# Designing a minibinder against a G39P N-terminal domain protein

The binder covers a patch of helix and loop, with both charged and nonpolar side chains, on the replicative helicase inhibitor G39P N-terminal domain-containing protein of Agrococcus pavilionensis.

Target sequence: MRDSEMAKLLAVAATVDNRIVTREMVGGWMGAIGHLDYEASVRALHEHRRSSTEYLQPAHIAALVRDEAWSERGLPPAAEREAFEAFVSFTGELRDVAAAHWNDPEWRAERLDRARHEHHERAIEGSA

Starting 88-residue binder: GGFHFMADPKEFYVVPEDESEAEELKEKAKKAVEILKEKYPGYIKDNIYINDDGMIVIPLSEEKPMSKKELLEFAKDLRKVLEKLLSQ

This is the structural model for those sequences.
Amino acid sequence: MRDSEMAKLLAVAATVDNRIVTREMVGGWMGAIGHLDYEASVRALHEHRRSSTEYLQPAHIAALVRDEAWSERGLPPAAEREAFEAFVSFTGELRDVAAAHWNDPEWRAERLDRARHEHHERAIEGSA
Amino acid sequence: GGFHFMADPKEFYVVPEDESEAEELKEKAKKAVEILKEKYPGYIKDNIYINDDGMIVIPLSEEKPMSKKELLEFAKDLRKVLEKLLSQ
């Protein structure tokens, strides 16, 4: 993002603590998160204000931008990542298909049951 | 239509929400500073301009620097005058 965009981002953040955005502050934040997309960073700021009472730090913006980019690729939230990867590995489902149905508990249960039956069949297939 | 502020000891910046409005915002900032010069004598230099990043730059006196408190008060006053001028 540009310096003017960072200044706008920080101006919105500063309305809570009644401070003026300084050029030094813009420079510091540009060094930390200036590589991030401005629009994504604005959404992250608003999300932080909805979900946290912590004083805003560059790391909060970076984490939320990363989590949003993860979600947009059809991947589950970071907290569910281990369970998602275990599901994909166990069922053999395509990642895009599993991601599209991740919020469907009946679909997941059906695929887990199917995979259990397939693994059982493979365990005894040595008769061939 | 909107704007935001940024400052350092030497310069006060008006940052347009939409860069395409920067020239109109500059002209309004010139008028606003002329109104405010009576309250802030000797604090504000002439030659308001738009920099390469599309921000309006209001140069401040190095000989009569504003304190942090004075900068906050100036920002409040400038916002009120700018908002009035932009609503006309």

Every complex described here is a computed model, and every outcome is a prediction drawn from such models, not a measurement. Each step mutates the best design so far and is judged against it.

## The first strand and the Asp53 loop

Binder Met6 lies against target Val21, Thr22, Arg23 and Val26, binder Asp8 meets Arg23, and binder Ala75 grazes target Ile20. Should M6F with D8H and A75S be avoided?

Yes, predicted binding drops sharply. No reliable bound arrangement emerges, so contacts cannot show which mutation is responsible.

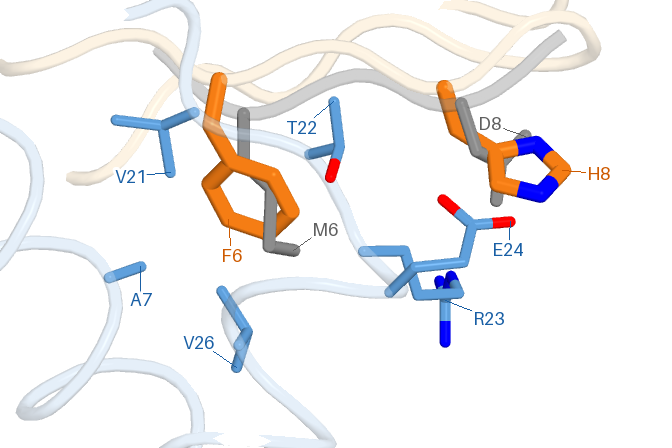
M6F and D8H near target Val21, Thr22, Arg23 and Val26, with old side chains gray, new ones orange and target residues blue. These views use one predicted model apiece and draw its polar contacts as dashes; some don't hold up in repeat predictions, and the text doesn't count them.

Binder His4 rests on target Lys8 and Ala11, the backbone of binder Glu17 hydrogen-bonds to Lys8, and binder Asp53 forms a salt bridge with target Arg2. Does combining H4R, E17I and D53E enhance affinity, reduce it or leave it unchanged?

It greatly reduces predicted affinity, and the binder's placement becomes uncertain. Arg4 may be repelled by target Lys8.

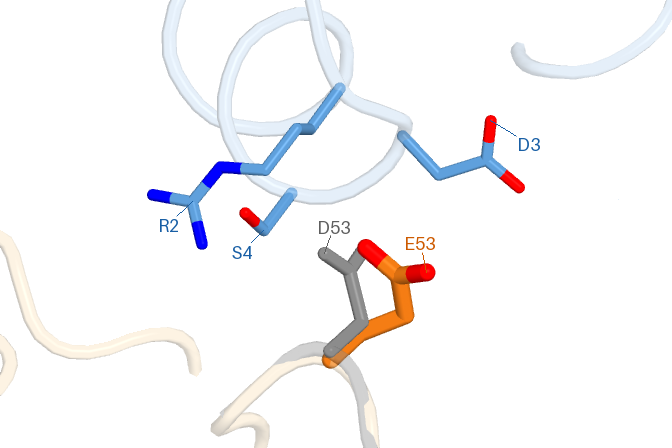
D53E beside target Arg2, Asp3 and Ser4.

M6K and D53Q replace the methionine on target Val21 and Val26 and the aspartate paired with target Arg2. Is this variant a downgrade?

Yes, a large predicted downgrade, without a dependable model of the complex. A charge on a largely nonpolar patch and a lost salt bridge could both contribute.

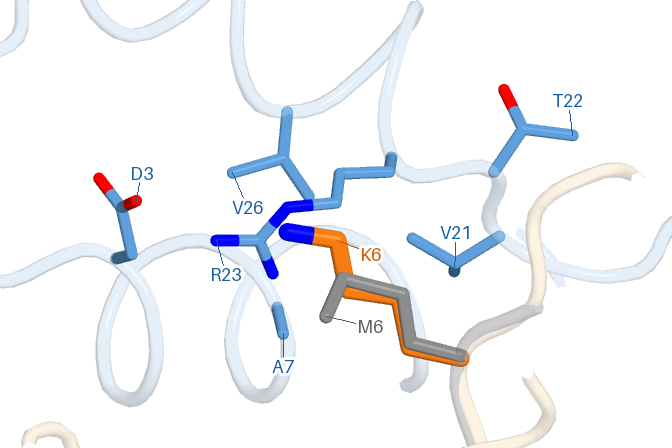
M6K, overlaid on the earlier design's pose, near target Val21, Arg23 and Val26.

Binder Ala7 pairs its backbone with target Val21 and Arg23, binder Asp8 touches Arg23, and binder Glu19 bridges to target Arg2. Should A7I with D8E and E19R be avoided?

Yes, computed binding falls steeply. The new contacts are unknown, but reversing the charge at position 19 plausibly turns attraction to target Arg2 into repulsion.

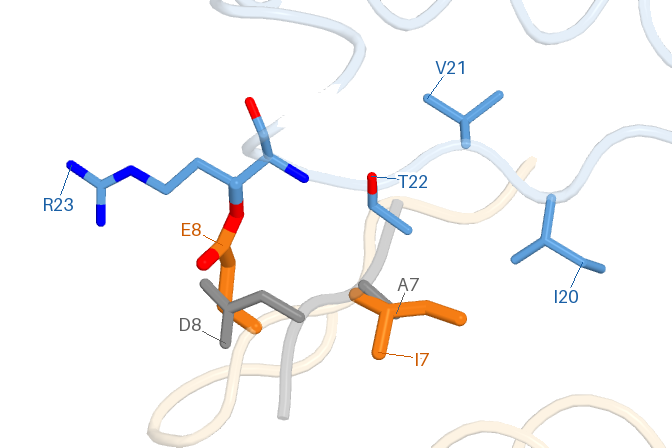
A7I and D8E along target Ile20 to Arg23.

Binder Val15 sits against target Ser4 and Lys8, while binder Asp53 holds target Arg2. How should V15A with D53V be classified: affinity-enhancing, affinity-reducing or neutral?

Strongly affinity-reducing in the prediction, with no settled binding position. Alanine probably fills less space, and valine cannot make a salt bridge.

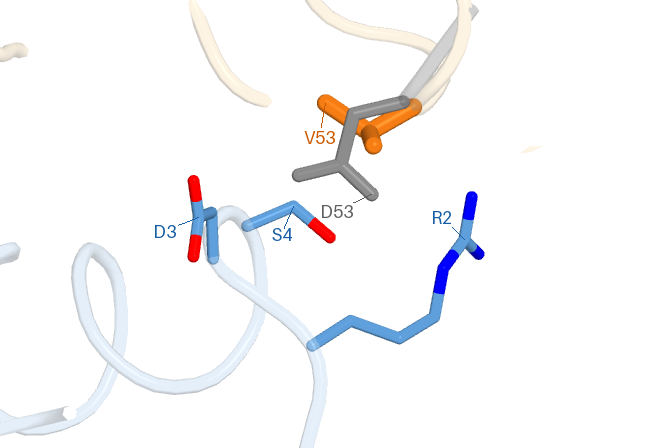
D53V, overlaid on the earlier design's pose, beside target Arg2, Asp3 and Ser4.

M6I, D53E and L72F alter side chains that meet the target's Val21 patch, Arg2 and Ile20, respectively. Should this step count as a downgrade?

No, it is predicted to be essentially a lateral move, and it is not kept. Ile6 trades target Val21 for target Ala7, and Phe72 still touches Ile20. Glu53 loses the salt bridge but hydrogen-bonds to the backbone of target Asp3 and Ser4, so gains may offset losses.

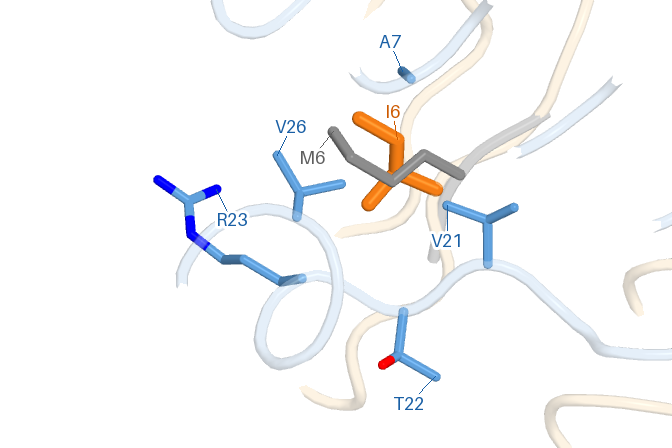
M6I among target Ala7, Val21, Thr22, Arg23 and Val26.

A7T changes the alanine bonded to the backbone of target Val21 and Arg23, and D53A changes a partner of target Arg2. Is this pair one to avoid?

Yes, predicted binding drops, and the binder cannot be placed reliably. Losing the acid may matter, though threonine's effect cannot be separated from it.

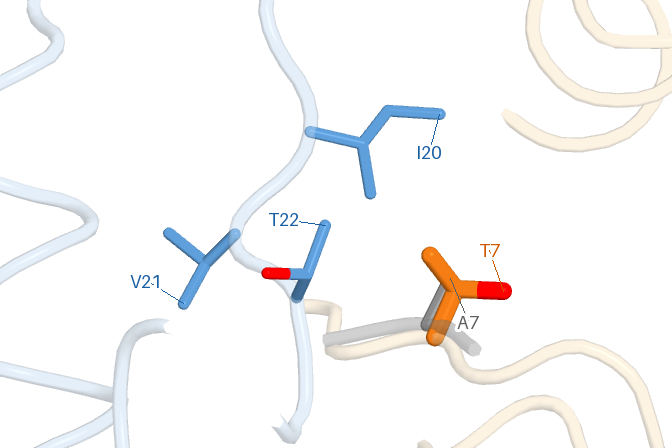
A7T near target Ile20, Val21 and Thr22.

Binder Met6 covers the target's Val21 patch, Asp53 pairs with target Arg2, and Met55 leans on target Ser4. Do M6L, D53Q and M55F together raise, lower or preserve affinity?

They lower expected affinity greatly, leaving no trustworthy contacts to inspect. Position 53 again loses its charge, but either reshaped hydrophobic side chain might also fit poorly.

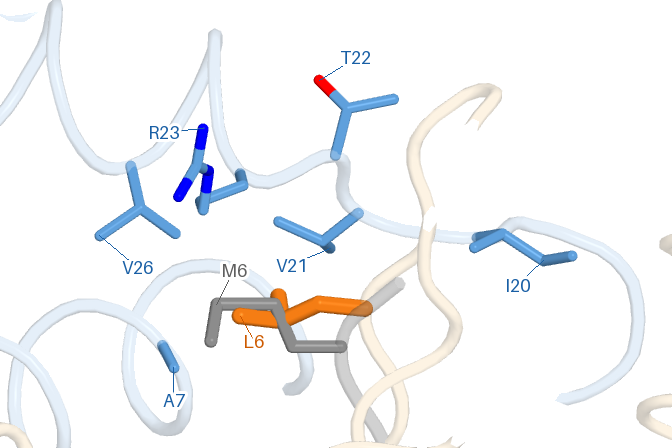
M6L near target Val21, Thr22, Arg23 and Val26.

## Around target Arg2 and Lys8

Binder Val15 touches target Ser4 and Lys8, Glu19 bridges to target Arg2, and Gly54 makes no lasting contact. Is V15I with E19D and G54D a downgrade?

No, it is a predicted upgrade and becomes the best design so far. Ile15 rests on target Lys8, Asp19 and Asp54 both form salt bridges with target Arg2, and binder Asp53 gains a hydrogen bond to target Ser4. More negative charge around the arginine probably helps, although no mutation is tested alone.

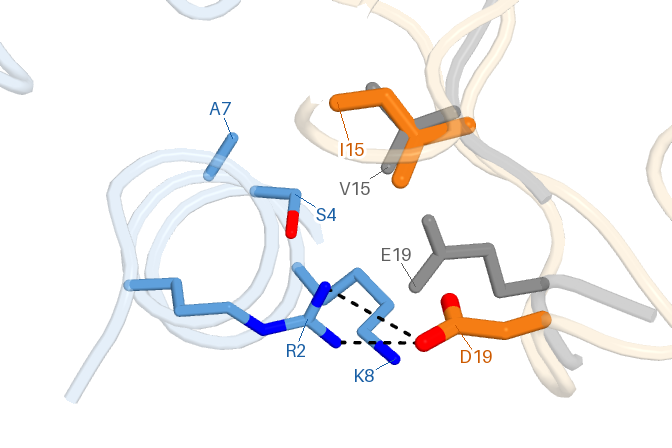
V15I and E19D with target Arg2, Ser4, Ala7 and Lys8.

In this design, binder Ala7 touches target Ile20 besides pairing backbones, Ile15 meets target Lys8, and Asp53 holds target Arg2 and Ser4. Should A7G with I15R and D53N be avoided?

Yes, modelled binding is far weaker, and the complex is poorly defined. Glycine may loosen the strand, arginine may repel target Lys8, and asparagine lacks the charge for Arg2.

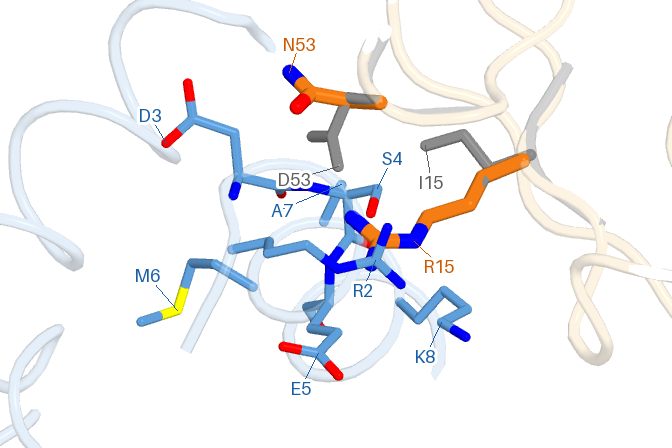
D53N and I15R, overlaid on the earlier design's pose, along target Arg2 to Lys8.

Binder His4 lies on target Lys8 and Ala11, and binder Asp8 now forms a salt bridge with target Arg23. Is H4V with D8G affinity-enhancing, affinity-reducing or neutral?

Affinity-enhancing by prediction, so both mutations join the best design so far. Val4 keeps the same partners, Gly8 only brushes Arg23, and binder Met55 gains contact with target Asp3. Valine may suit the strand and its nonpolar contacts, or glycine may ease the loop. The salt bridge appears dispensable.

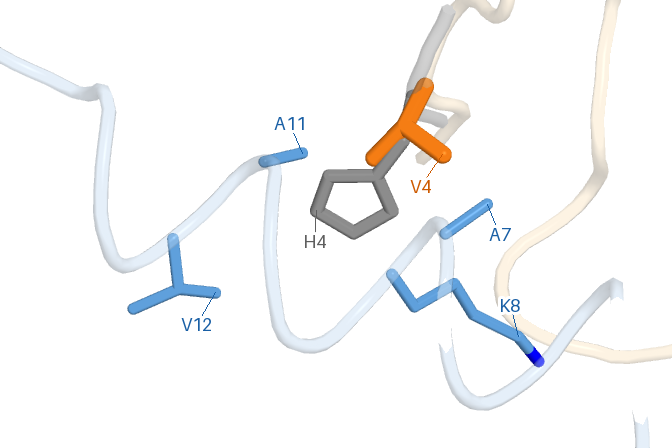
H4V near target Ala7, Lys8, Ala11 and Val12.

## The target's Ile20 loop and the binder's sheet

Binder Phe5 grazes target Val21, binder Ala7 sits against target Ile20, and Asp19 bridges to target Arg2. Would F5G with A7L and D19E be a downgrade?

Yes, a predicted downgrade. The backbone pairing and salt bridge survive, but Leu7 lacks the Ile20 contact and binder Ile15 leaves target Lys8. The binder may have shifted into a looser fit.

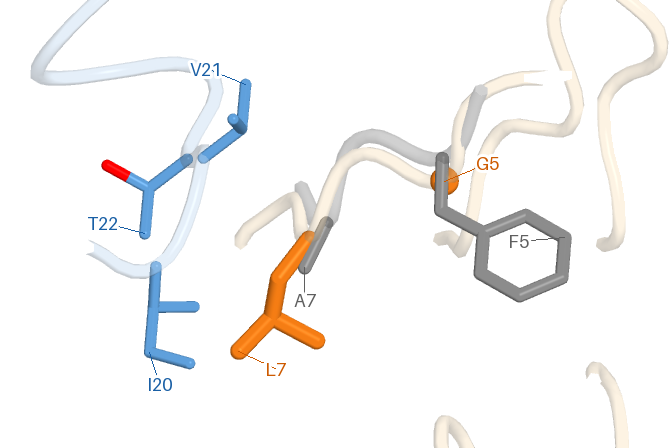
A7L and F5G beside target Ile20, Val21 and Thr22.

Binder Ala7 and Leu72 both lie against target Ile20. Should A7F with L72M be avoided?

Not necessarily: the pair is neutral in the prediction, though not carried forward. Both new residues touch Ile20, and Phe7 also reaches target Thr22 while keeping the backbone bonds. Position 7 therefore seems able to accommodate bulk.

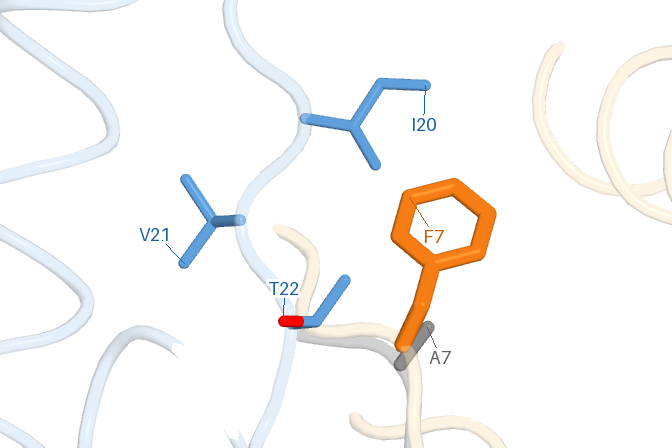
A7F with target Ile20, Val21 and Thr22.

Binder Asp19 pairs with target Arg2, and Met55 rests on target Asp3 and Ser4. Does D19Q with M55E enhance, reduce or maintain affinity?

It reduces computed affinity sharply. Gln19 scarcely reaches Arg2, binder Asp53 loses its own bridge to that residue, and Ile15 parts from target Lys8. Glu55 finds target Arg23, but that new salt bridge apparently cannot repay the losses.

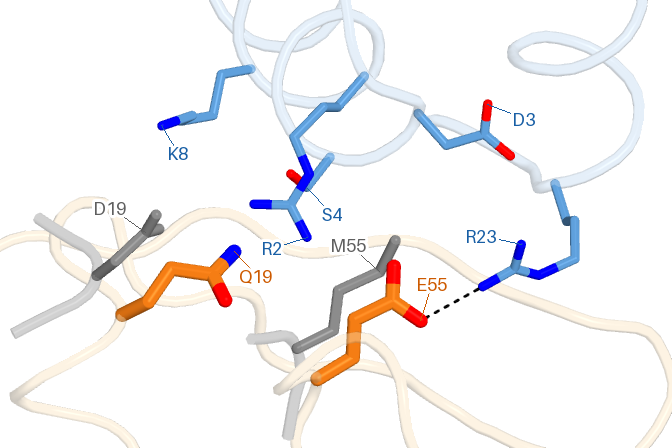
M55E and D19Q with target Arg2, Asp3, Ser4, Lys8 and Arg23.

F5W, A7S and M55V replace residues that respectively skim target Val21, touch target Ile20, and cover target Asp3 and Ser4. Is the result a downgrade from the best design so far?

Yes, it is expected to bind less well. Trp5 reaches Ile20 and binder Glu11 bridges to target Arg23, but Ser7 keeps only the backbone bonds and Val55 hardly meets Ser4. The lost packing may outweigh the gains.

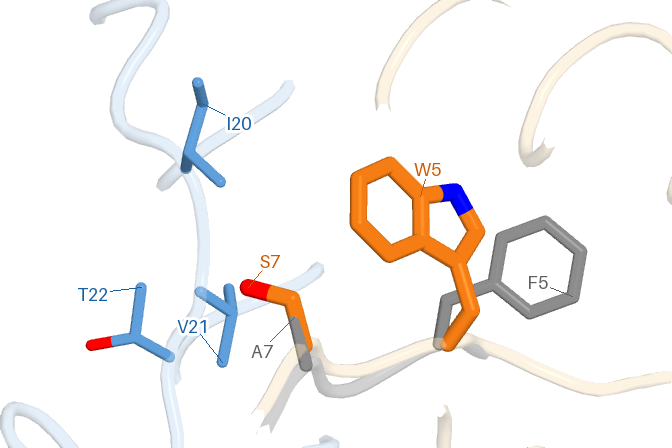
A7S and F5W near target Ile20, Val21 and Thr22.

Binder Phe5 lightly contacts target Val21, while binder Ala7 rests on target Ile20 and Ala75 just reaches it. Should F5I with A7N and A75G be avoided?

Yes, predicted binding drops. Ile5 touches Ile20 and adds backbone bonds to target Arg19 and Val21, while Asn7 swaps Ile20 for target Thr22. However, binder Met6, Met55 and Leu72 lose contact with target Thr22, Asp3 and Ile20, respectively, which may cost more than the longer pairing provides.

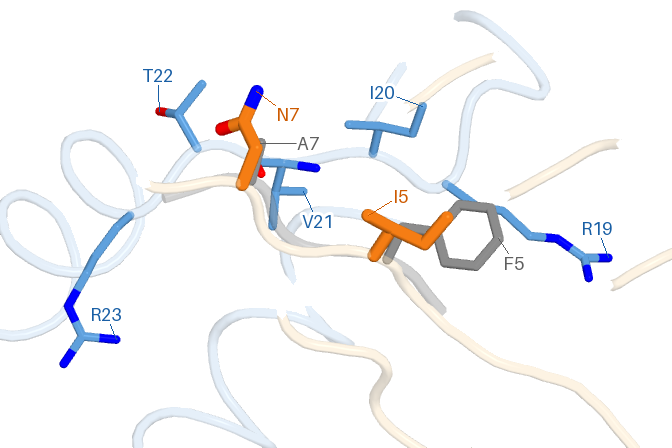
A7N and F5I along target Arg19 to Arg23.

## The whole interface

The best design overall carries H4V, D8G, V15I, E19D and G54D. It is predicted to bind far better than the starting design, with a confidently modelled interface.

Final sequence: GGFVFMAGPKEFYVIPEDDSEAEELKEKAKKAVEILKEKYPGYIKDNIYINDDDMIVIPLSEEKPMSKKELLEFAKDLRKVLEKLLSQ

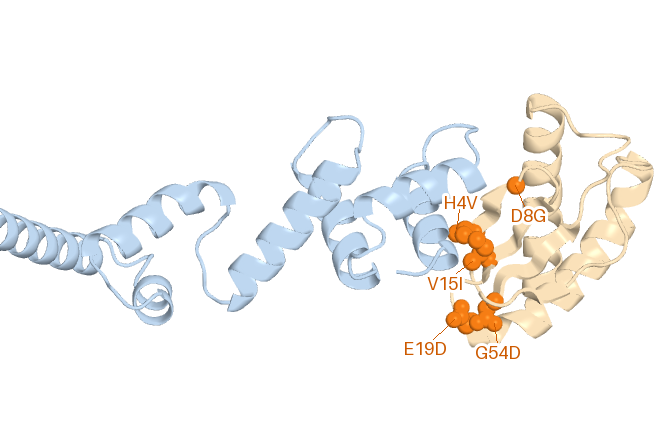
The final complex, with the target pale blue, the binder pale orange and side chains that differ from the start as orange spheres.

The predictions favor acidic side chains around target Arg2. Binder Asp19 and Asp53 form salt bridges with it, and Asp53 also hydrogen-bonds to target Ser4. Asp54 is less certain, since its bridge is not seen in the final model. Every variant with an uncharged residue at position 53 fares worse, although each carries other mutations too.

Elsewhere they favor nonpolar packing: binder Val4 on target Lys8 and Ala11, Ile15 on target Ser4 and Lys8, Met55 on target Asp3 and Ser4, and Leu72 on target Ile20. Binder Met6 spans target Ala7, Val21, Thr22, Arg23 and Val26. Binder position 7 pairs its backbone with target Val21 and Arg23 and does best when it also touches Ile20, as alanine and phenylalanine do.

As far as combined mutations can show, the predictions argue against positive charges at binder positions 4, 6, 15 and 19, against removing the acids at 19 and 53, and against giving up the packing of Met55. New contacts seem to offer little when these established ones are lost.